# A helical minibinder against bacterial protein ElaA

The binder covers a surface of bacterial protein ElaA that centers on the leucine-rich face of a helix. The N-terminal strand borders this patch on one side, and the loop after the helix and the C-terminal tail border it on another.

Target sequence: MKWKDLHHSELSTSDLYQLLALRNQVFIVEQQCVYQDIDGADLLGNNRHLLGFIDGELAAYSRLLVPEDQQQPLSIGRVIVAPFARGRQLGHQLLKQTLLVCSLHYPERSLYLSAQSHLQGFYAAQGFVVCTEPYSEDGIEHIGMELQVAKQ

Starting minibinder, 72 residues: NSEEALAAFHALQRLYLAAANEYGEGHPLVLRIIEALKEVARAQPDPSRKAWHVRYIGIALGLDPDALDLDQ

In silico complex, binder last:
């Protein structure tokens, strides 16, 4: 796996097209979930994109939202392992790499994600802890999970 | 002091990610960088920052971050 850890301003047109195509393929086409995936956050502020390639093909992706308010946690979202790359434990590699990248750029900031409730165990194994009540998002039950970086 | 240890740790994080991406996680250079990260974590005098260093190393090694023992 070869990783590209990119500030949104470092995205080539090709990288941007590939990550949006993957999000469309998985979230809209495969999962049949009708929502506005291109939500206006991809090219703003200090937001980052993590792209993982196998033999030049985009195999894994996550988006890191970086709030201007430093007291707010970083938000990890759009977590994908491409269909061709599934069954290789790449979800764990993707989350590991995402955590390492977050720690590199924002060493003292907590992390947040909105998990589908049935995936709680996956994120909990990586140290995330439930921090909200269950709620519905796009018709699927979700739960907020946070990874604390420092006790202060 | 704590700030020097933090700066050293951060520099090694950059080297680790670059080396792991270029050579792979099992490469001898990457493993040596992991050992250097452990040495800096051991030397960190601030308990909160030391705990954070240990957590990072545990993630890099694919271990439970809370189970990592610096003496190993």
């Amino acid at each position: 796996m070869k990783w590209k850890d990119l500030h949104h301003s470092e995205l080539s047109t090709s990288d941007l097209y590939q990550l949006l195509a993957l999000r469309n393929q998985v979230f809209i086409v495969e999962q049949q979930c009708v929502y506005q995936d291109i939500d206006g956050a991809d090219l703003l502020g200090n937001n980052r994109h993590l792209l993982g390639f196998i033999d030049g093909e985009l195999a894994a992706y996550s988006r890191l939202l970086v709030p201007e308010d430093q007291q707010q946690p970083l938000s990890i979202g759009r977590v994908i392992v491409a269909p061709f790359a599934r069954g290789r434990q790449l979800g764990h590699q993707l989350l590991k790499q995402t955590l390492l990248v977050c720690s590199l750029h924002y060493p003292e900031r907590s992390l947040y994600l909105s998990a589908q409730s049935h995936l709680q165990g996956f994120y909990a194994a990586q140290g995330f802890v439930v921090c909200t009540e269950p709620y519905s998002e796009d018709g699927i039950e979700h739960i907020g999970m946070e990874l604390q970086v420092a006790k202060q | 002091n704590s700030e020097e240890a933090l700066a050293a740790f951060h520099a090694l994080q950059r080297l680790y990610l670059a080396a792991a991406n270029e050579y792979g996680e099992g490469h001898p250079l990457v493993l040596r960088i992991i050992e250097a990260l452990k040495e800096v974590a051991r030397a960190q005098p601030d308990p909160s920052r030391k705990a954070w260093h240990v957590r990072y190393i545990g993630i890099a090694l694919g271990l439970d971050p809370d189970a990592l023992d610096l003496d190993q």

All structures and binding effects described here are computational predictions, and none comes from experiment.

In the starting design, binder helices 1 and 3 place Leu17, Tyr56 and Ile59 over target Leu99, Leu100, Ser103 and Leu104. Binder Asn21 and Glu22 meet the target strand at Lys2 and Trp3, and binder Trp52 lies against target Pro107. Each variant is made from and compared with the template, meaning the best design so far.

## The central helix face and target Lys96

The variant combining Glu25→Ser and Tyr56→Trp is strongly disfavored by the calculation. In the template, Glu25 reaches from a binder loop to form a salt bridge with target Lys96, while Tyr56 on helix 3 rests against target Leu100 and Ser103. The variant cannot be placed reliably on the target. Both the lost charge and the bulkier ring could contribute.

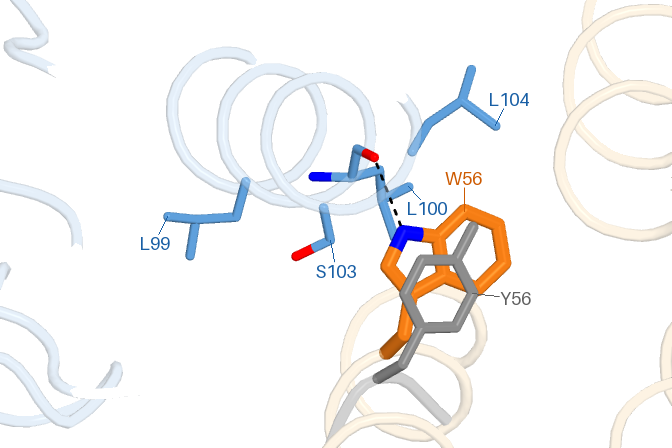
Tyr56→Trp is shown with the old side chain in gray, the new one in orange, and target Leu99, Leu100, Ser103 and Leu104 in blue. Throughout, dashed lines are the polar contacts of just the one model drawn; the text counts only contacts that most of the models share.

Arg55→Lys with Tyr56→Asp is computed to be highly unfavorable. Binder Arg55, on helix 3, only grazes target Leu147 in the template, and lysine preserves its charge. Aspartate, however, puts a carboxylate where a ring covered target Leu100. No dependable complex emerges, plausibly because burying a charge there is costly, although the edits are not separated.

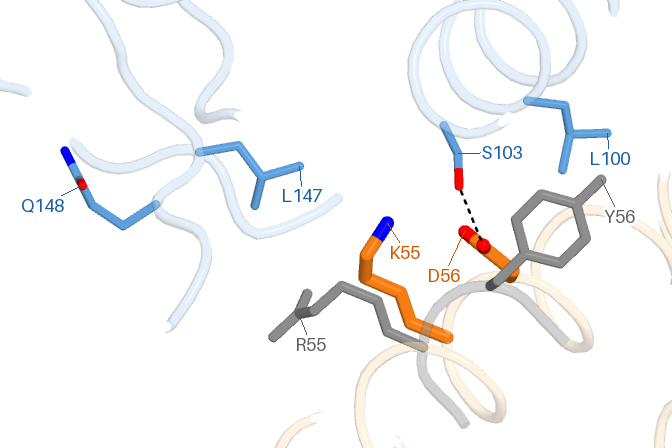
Tyr56→Asp and Arg55→Lys appear with target Leu100, Ser103, Leu147 and Gln148.

On its own, Glu25→Gln is disfavored. Glutamine has about the reach of glutamate but no charge, and the salt bridge to target Lys96 dwindles to a marginal contact. This suggests that the negative charge itself is useful in this binder loop.

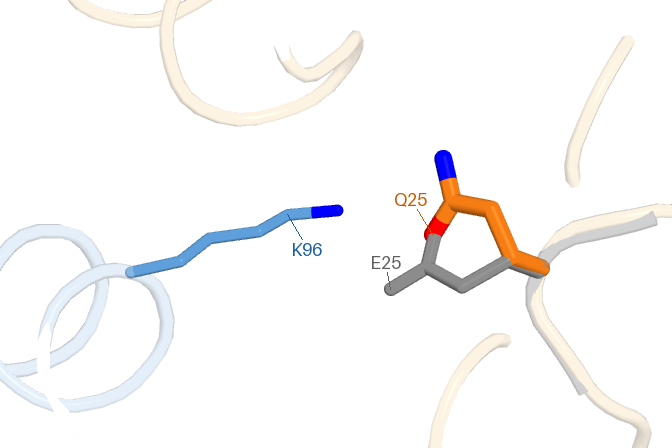
Glu25→Gln is drawn beside target Lys96.

For Glu25→Met together with Trp52→Met, the computed effect is very unfavorable. Methionine cannot form the salt bridge to target Lys96. On helix 3, it also lacks the broad ring and NH donor of Trp52, which covers target Pro107 and hydrogen-bonds to its backbone. The variant has no trustworthy binding geometry, and either loss may be responsible.

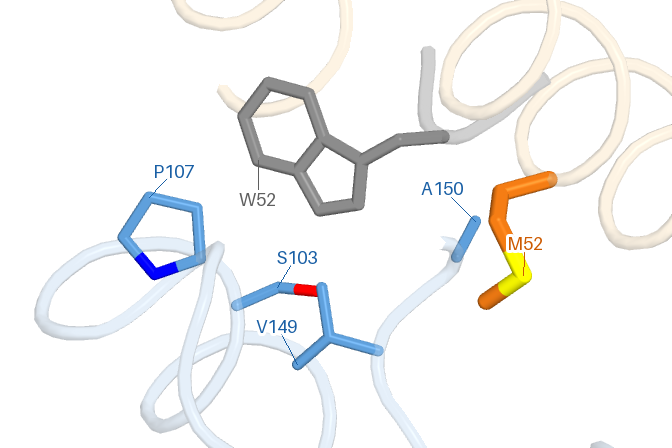
Trp52→Met is shown among target Ser103, Pro107, Val149 and Ala150.

Tyr56→Phe is strongly favored by the calculation, and this variant becomes the template. The ring still lies against target Leu100 and Ser103, now without its hydroxyl, so the site probably suits an aromatic group with no polar atom to bury. Contacts also shift elsewhere. Binder Asn21 settles against target Lys2, binder Trp52 reaches target Glu108, and binder Ser48 hydrogen-bonds to the backbone of target Lys151. Binder His10 and Trp52 give up their hydrogen bonds to the backbone of target Leu104 and Pro107, respectively.

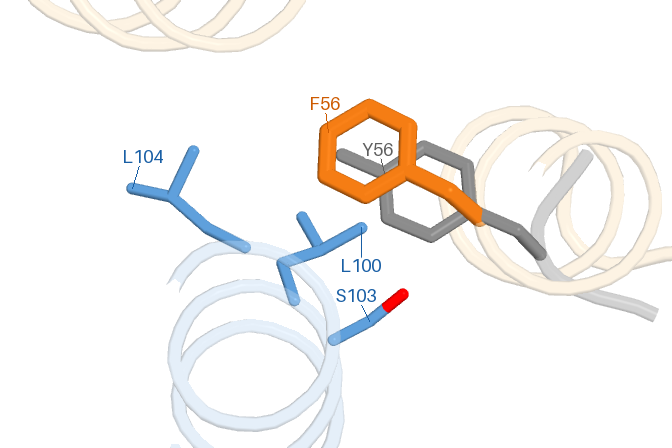
Tyr56→Phe is seen with target Leu100, Ser103 and Leu104.

Pairing Glu22→Phe with Phe56→Val is computed to be highly unfavorable. Position 22 on binder helix 1 keeps its hydrogen bond to target Lys2, which it makes through the backbone. Val56 only skims target Leu100 and Ser103, suggesting that it is too short to replace the ring, though Phe22 may share the blame. Binder His10, Gln13 and Arg14 gain contacts with the target helix, but the recently acquired ones with target Lys2, Glu108 and Lys151 disappear.

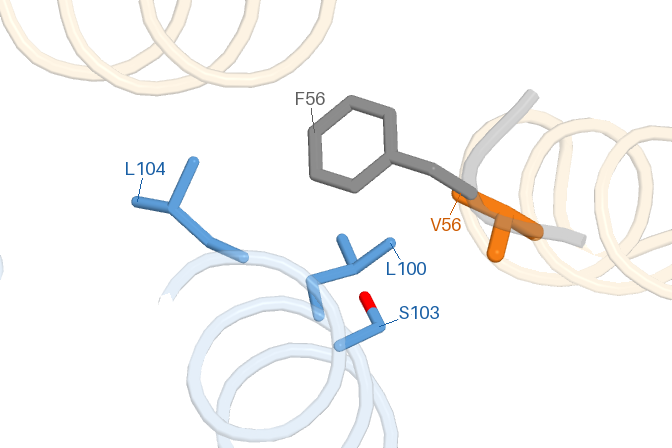
Phe56→Val is drawn with target Leu100, Ser103 and Leu104.

## The N-terminal strand and adjoining leucines

Asn21→Ala plus Glu22→Val is strongly disfavored. In the template, Asn21 on helix 1 nestles against target Lys2 and Trp3 and hydrogen-bonds to the Trp3 backbone, while the binder backbone at both edited positions bonds to Lys2. The calculation finds no convincing placement for the variant. Alanine removes the side-chain amide and branched valine is a poor helix former, so either could unsettle this edge.

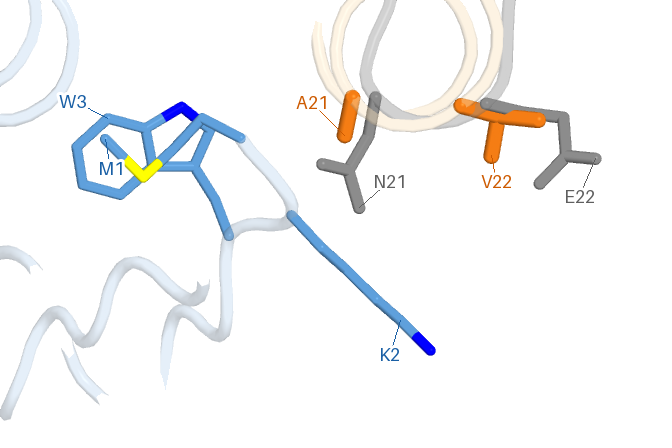
Asn21→Ala and Glu22→Val appear alongside target Met1, Lys2 and Trp3.

With Leu17→Phe and Ile59→Trp, the computed result is very unfavorable. The template's Leu17, on helix 1, covers target Leu100 and Leu104, and its Ile59, on helix 3, covers target Leu99 and Leu100. The variant's position on the target is uncertain. Both replacements are hydrophobic, so crowding by the larger, rigid rings is a reasonable explanation.

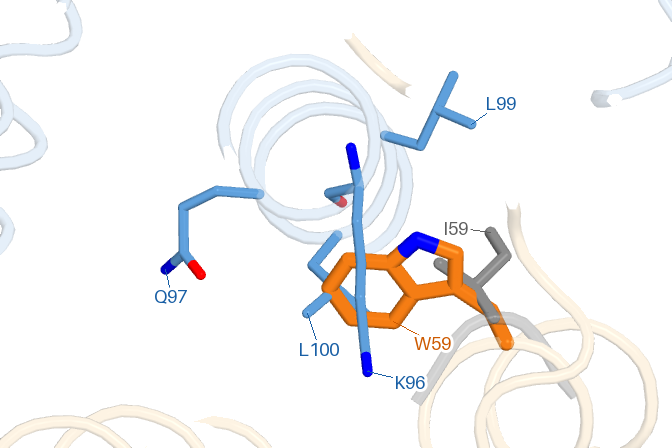
Ile59→Trp is shown near target Lys96, Gln97, Leu99 and Leu100, with the variant laid onto the earlier design's pose.

## From the helix face to the C-terminal tail

Arg14→Lys with Ser48→Val is favored by the calculation, and both edits pass into the template. On binder helix 1, Lys14 lies against target Leu104, which arginine only brushed. On helix 3, Val48 gives up serine's hydrogen bond to the backbone of target Lys151 but fits along target Ala150, Lys151 and Gln152. Closer nonpolar contact at either site could explain the gain.

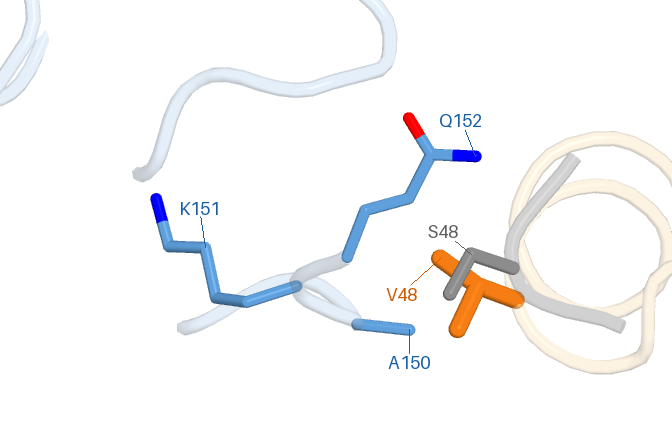
Ser48→Val is drawn next to target Ala150, Lys151 and Gln152.

The combination of Leu17→Met, Arg55→Met and Phe56→His is computed to be highly unfavorable. Binder Leu17 and Phe56 both cover target Leu100 in the template, while Arg55 has only glancing contact with target Ser103, Pro107, Leu147 and Val149. No reliable complex is obtained. A polar ring at position 56 may be the difficulty, in keeping with the preference for phenylalanine over tyrosine, but the methionines cannot be excluded.

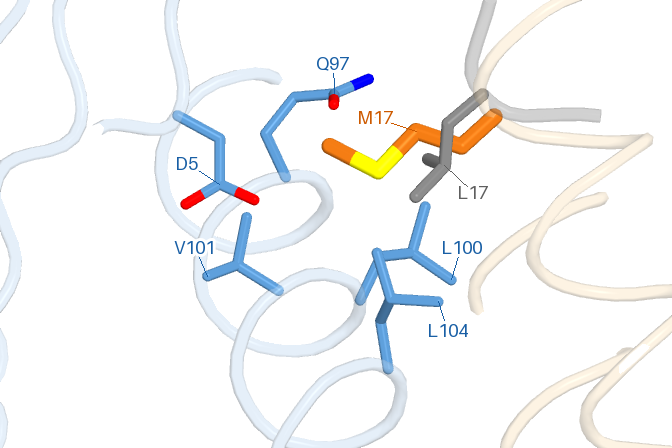
Leu17→Met appears with target Asp5, Gln97, Leu100, Val101 and Leu104.

Ala36→Gln is essentially neutral in the calculation and is not retained. This position lies on binder helix 2, where neither side chain makes lasting contact with the target, which probably explains the indifference.

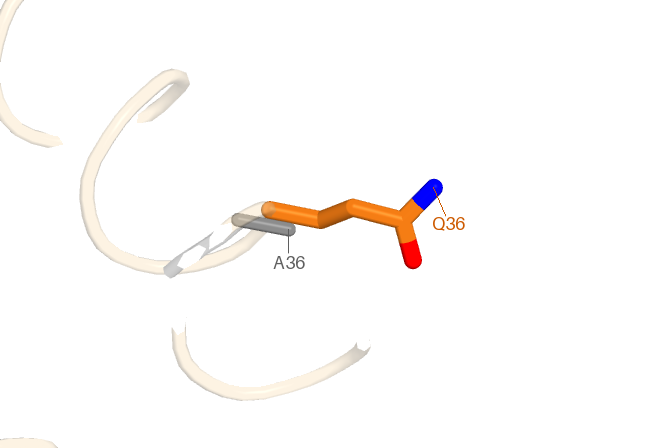
Ala36→Gln is shown with no target residue close enough to be drawn.

When Leu17→Pro accompanies Arg55→Gln, the variant is strongly disfavored. It has no well-defined position on the target. Proline lacks the backbone NH that a regular helix needs, and it removes the leucine covering target Leu100 and Leu104. This seems a likelier cause than losing the light contacts of binder Arg55, although neither edit is tested alone.

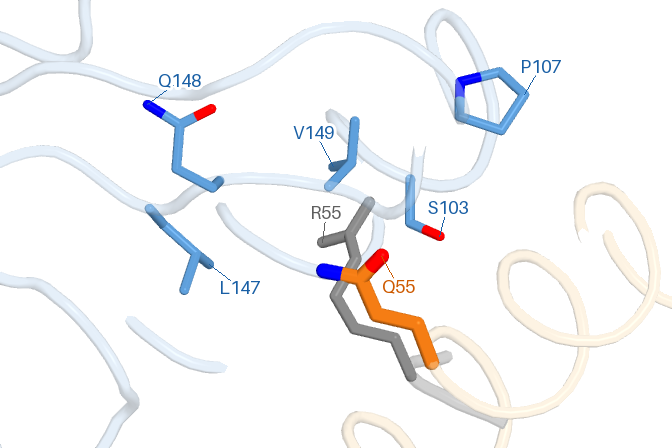
Arg55→Gln is seen among target Ser103, Pro107, Leu147, Gln148 and Val149.

## Binder helix 3 and the rim of the interface

Arg49→Asn with Trp52→His leaves the computed outcome about the same, and the template stands. Position 49 on helix 3 remains at the fringe of target Gln152. His52 preserves tryptophan's contacts with target Pro107 and Glu108 and its hydrogen bond to the Ala150 backbone, while leaning on Ala150 in place of Gln152. A smaller side chain that can hydrogen-bond thus appears sufficient here.

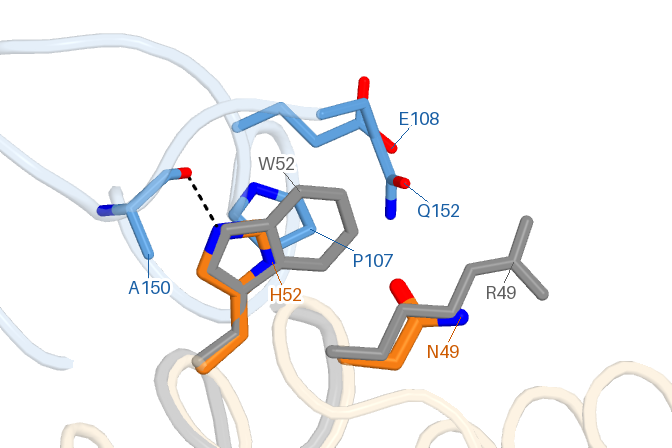
Trp52→His and Arg49→Asn are drawn with target Pro107, Glu108, Ala150 and Gln152.

Arg49→Glu plus Ile59→Leu is neither favored nor disfavored to any clear degree, so neither edit is kept. Binder Glu49 gains a hydrogen bond to target Gln152, and Leu59 covers target Leu99 and Leu100 as isoleucine does. Binder Phe56 loses contact with target Ser103. The new bond may add little because water competes for polar groups at the rim.

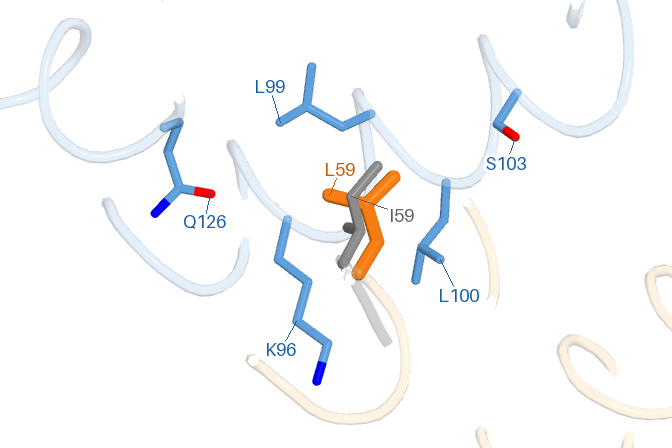
Ile59→Leu appears with target Lys96, Leu99, Leu100, Ser103 and Gln126.

Together, Asn1→Gly, Trp52→Asn and Asp64→Lys are computed to be favorable, and all three enter the template. Binder Asn52 gives up tryptophan's contacts with target Glu108 and Gln152, but it sits against target Pro107 and Ala150 and hydrogen-bonds to the backbone of both. Elsewhere, binder Pro65 meets target Gln126, and binder Phe56 loses contact with target Ser103. A compact amide linking the target's loop and tail is a plausible source of the gain. Binder loop positions 1 and 64 make no persistent target contact before or after, yet they could act indirectly.

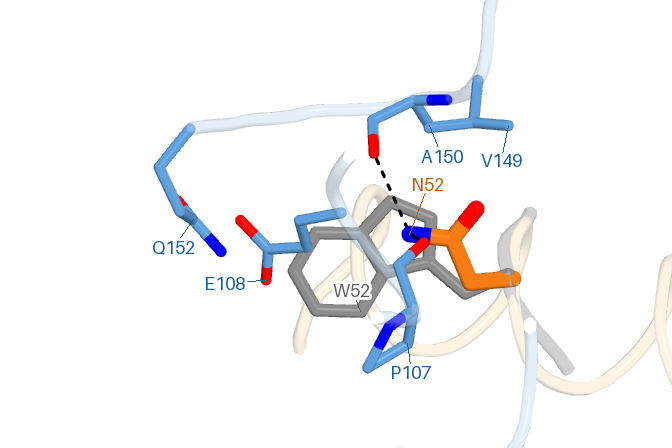
Trp52→Asn is shown with target Pro107, Glu108, Val149, Ala150 and Gln152.

Ala60→Glu is disfavored by the calculation. This helix 3 position keeps its backbone hydrogen bond to target Lys96 and adds a salt bridge to the same lysine. Binder Phe56 regains target Ser103, while binder Pro65 loses target Gln126. The contacts do not clearly explain the decline.

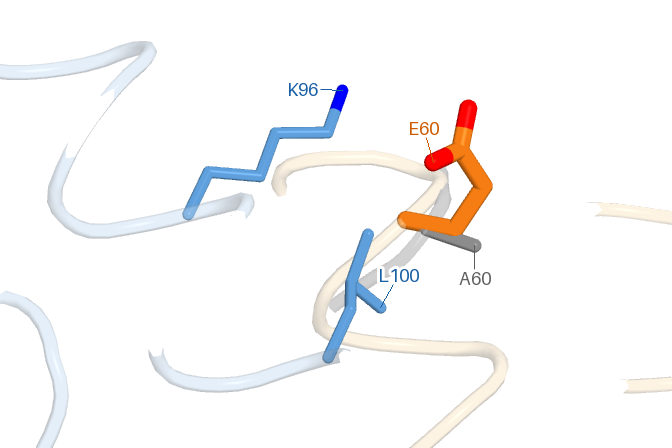
Ala60→Glu is drawn beside target Lys96 and Leu100.

Ala11→Gly with Arg49→Tyr makes no appreciable computed difference, and the template is unchanged. Position 11 on binder helix 1 has no stable contact with the target in either form. Tyr49, like arginine, only brushes target Glu108 and Gln152, consistent with a peripheral position that accepts varied chemistry.

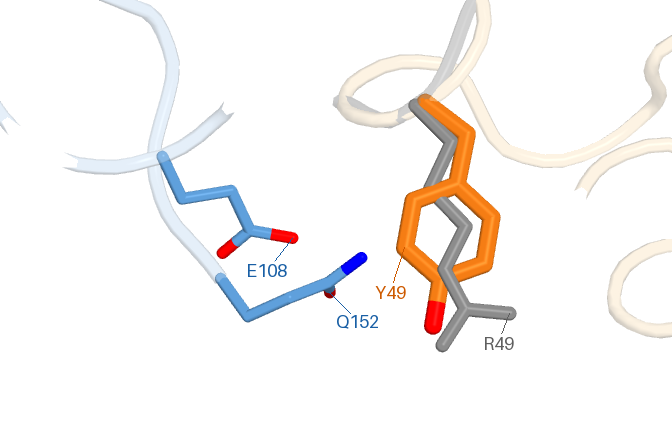
Arg49→Tyr is seen near target Glu108 and Gln152.

The variant carrying Gln13→Leu, Asn21→Gln and Arg55→Tyr is strongly disfavored. Leu13 on binder helix 1 keeps contact with target Leu104 and adds Ser103. Gln21 still bonds to the backbone of target Trp3, but binder positions 21 and 22 lose their backbone hydrogen bonds to target Lys2. Tyr55 exchanges arginine's bond to the target Pro107 backbone and contact with Val149 for a bond to the target Gln126 backbone and contact with Leu147.

Binder Val48 also leaves target Lys151 and Gln152. New interactions from binder His10, Arg49 and Asn52, including a salt bridge from Arg49 to target Glu108, do not compensate. The pattern suggests a poorer fit at both the strand and the tail, which cannot be assigned to one edit.

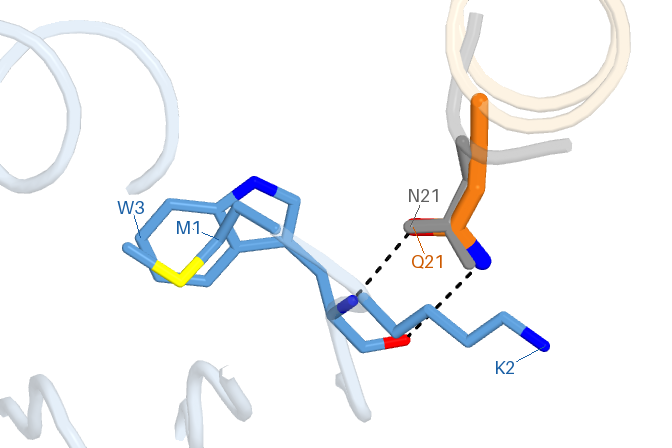
Asn21→Gln appears with target Met1, Lys2 and Trp3.

## The complete interface

The best design carries Asn1→Gly, Arg14→Lys, Ser48→Val, Trp52→Asn, Tyr56→Phe and Asp64→Lys. The calculation strongly favors it over the start and predicts its interface with confidence.

Final sequence: GSEEALAAFHALQKLYLAAANEYGEGHPLVLRIIEALKEVARAQPDPVRKANHVRFIGIALGLKPDALDLDQ

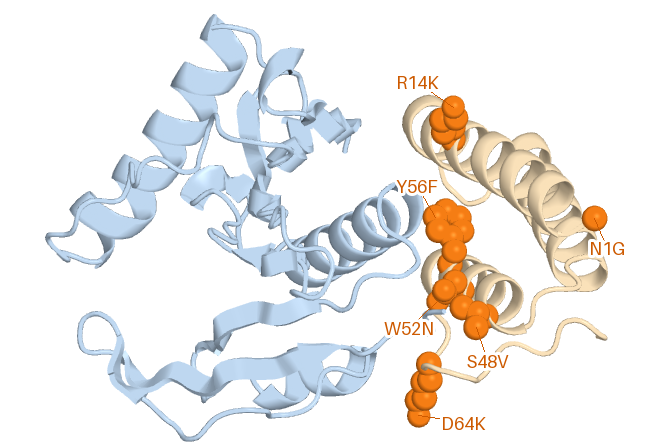
The whole final complex is shown with the target in pale blue, the binder in pale orange, and side chains that differ from the start as orange spheres.

The predictions favor a closely fitted nonpolar center over target Leu99, Leu100 and Leu104. Phenylalanine at binder position 56 has the clearest support. It is flanked by medium-sized aliphatic side chains, with leucine at 17 and isoleucine or leucine at 59.

Around this center, they favor a negative charge at binder position 25 for target Lys96, and keeping binder Asn21 against target Lys2 and Trp3. Binder Lys14 against target Leu104, a small hydrophobic Val48 along the tail, and Asn52 bonding to the backbone of target Pro107 and Ala150 are each supported as part of a combination. Binder positions 11, 36 and 49 appear tolerant of the replacements tried.

The predictions argue against neutralizing binder Glu25 or placing glutamate at position 60, despite the salt bridge that the latter makes. Less directly, because these edits come with others, they argue against small, charged, polar or oversized replacements at 56, large rings at 17 and 59, proline in helix 1, and replacing Asn21 or Arg55.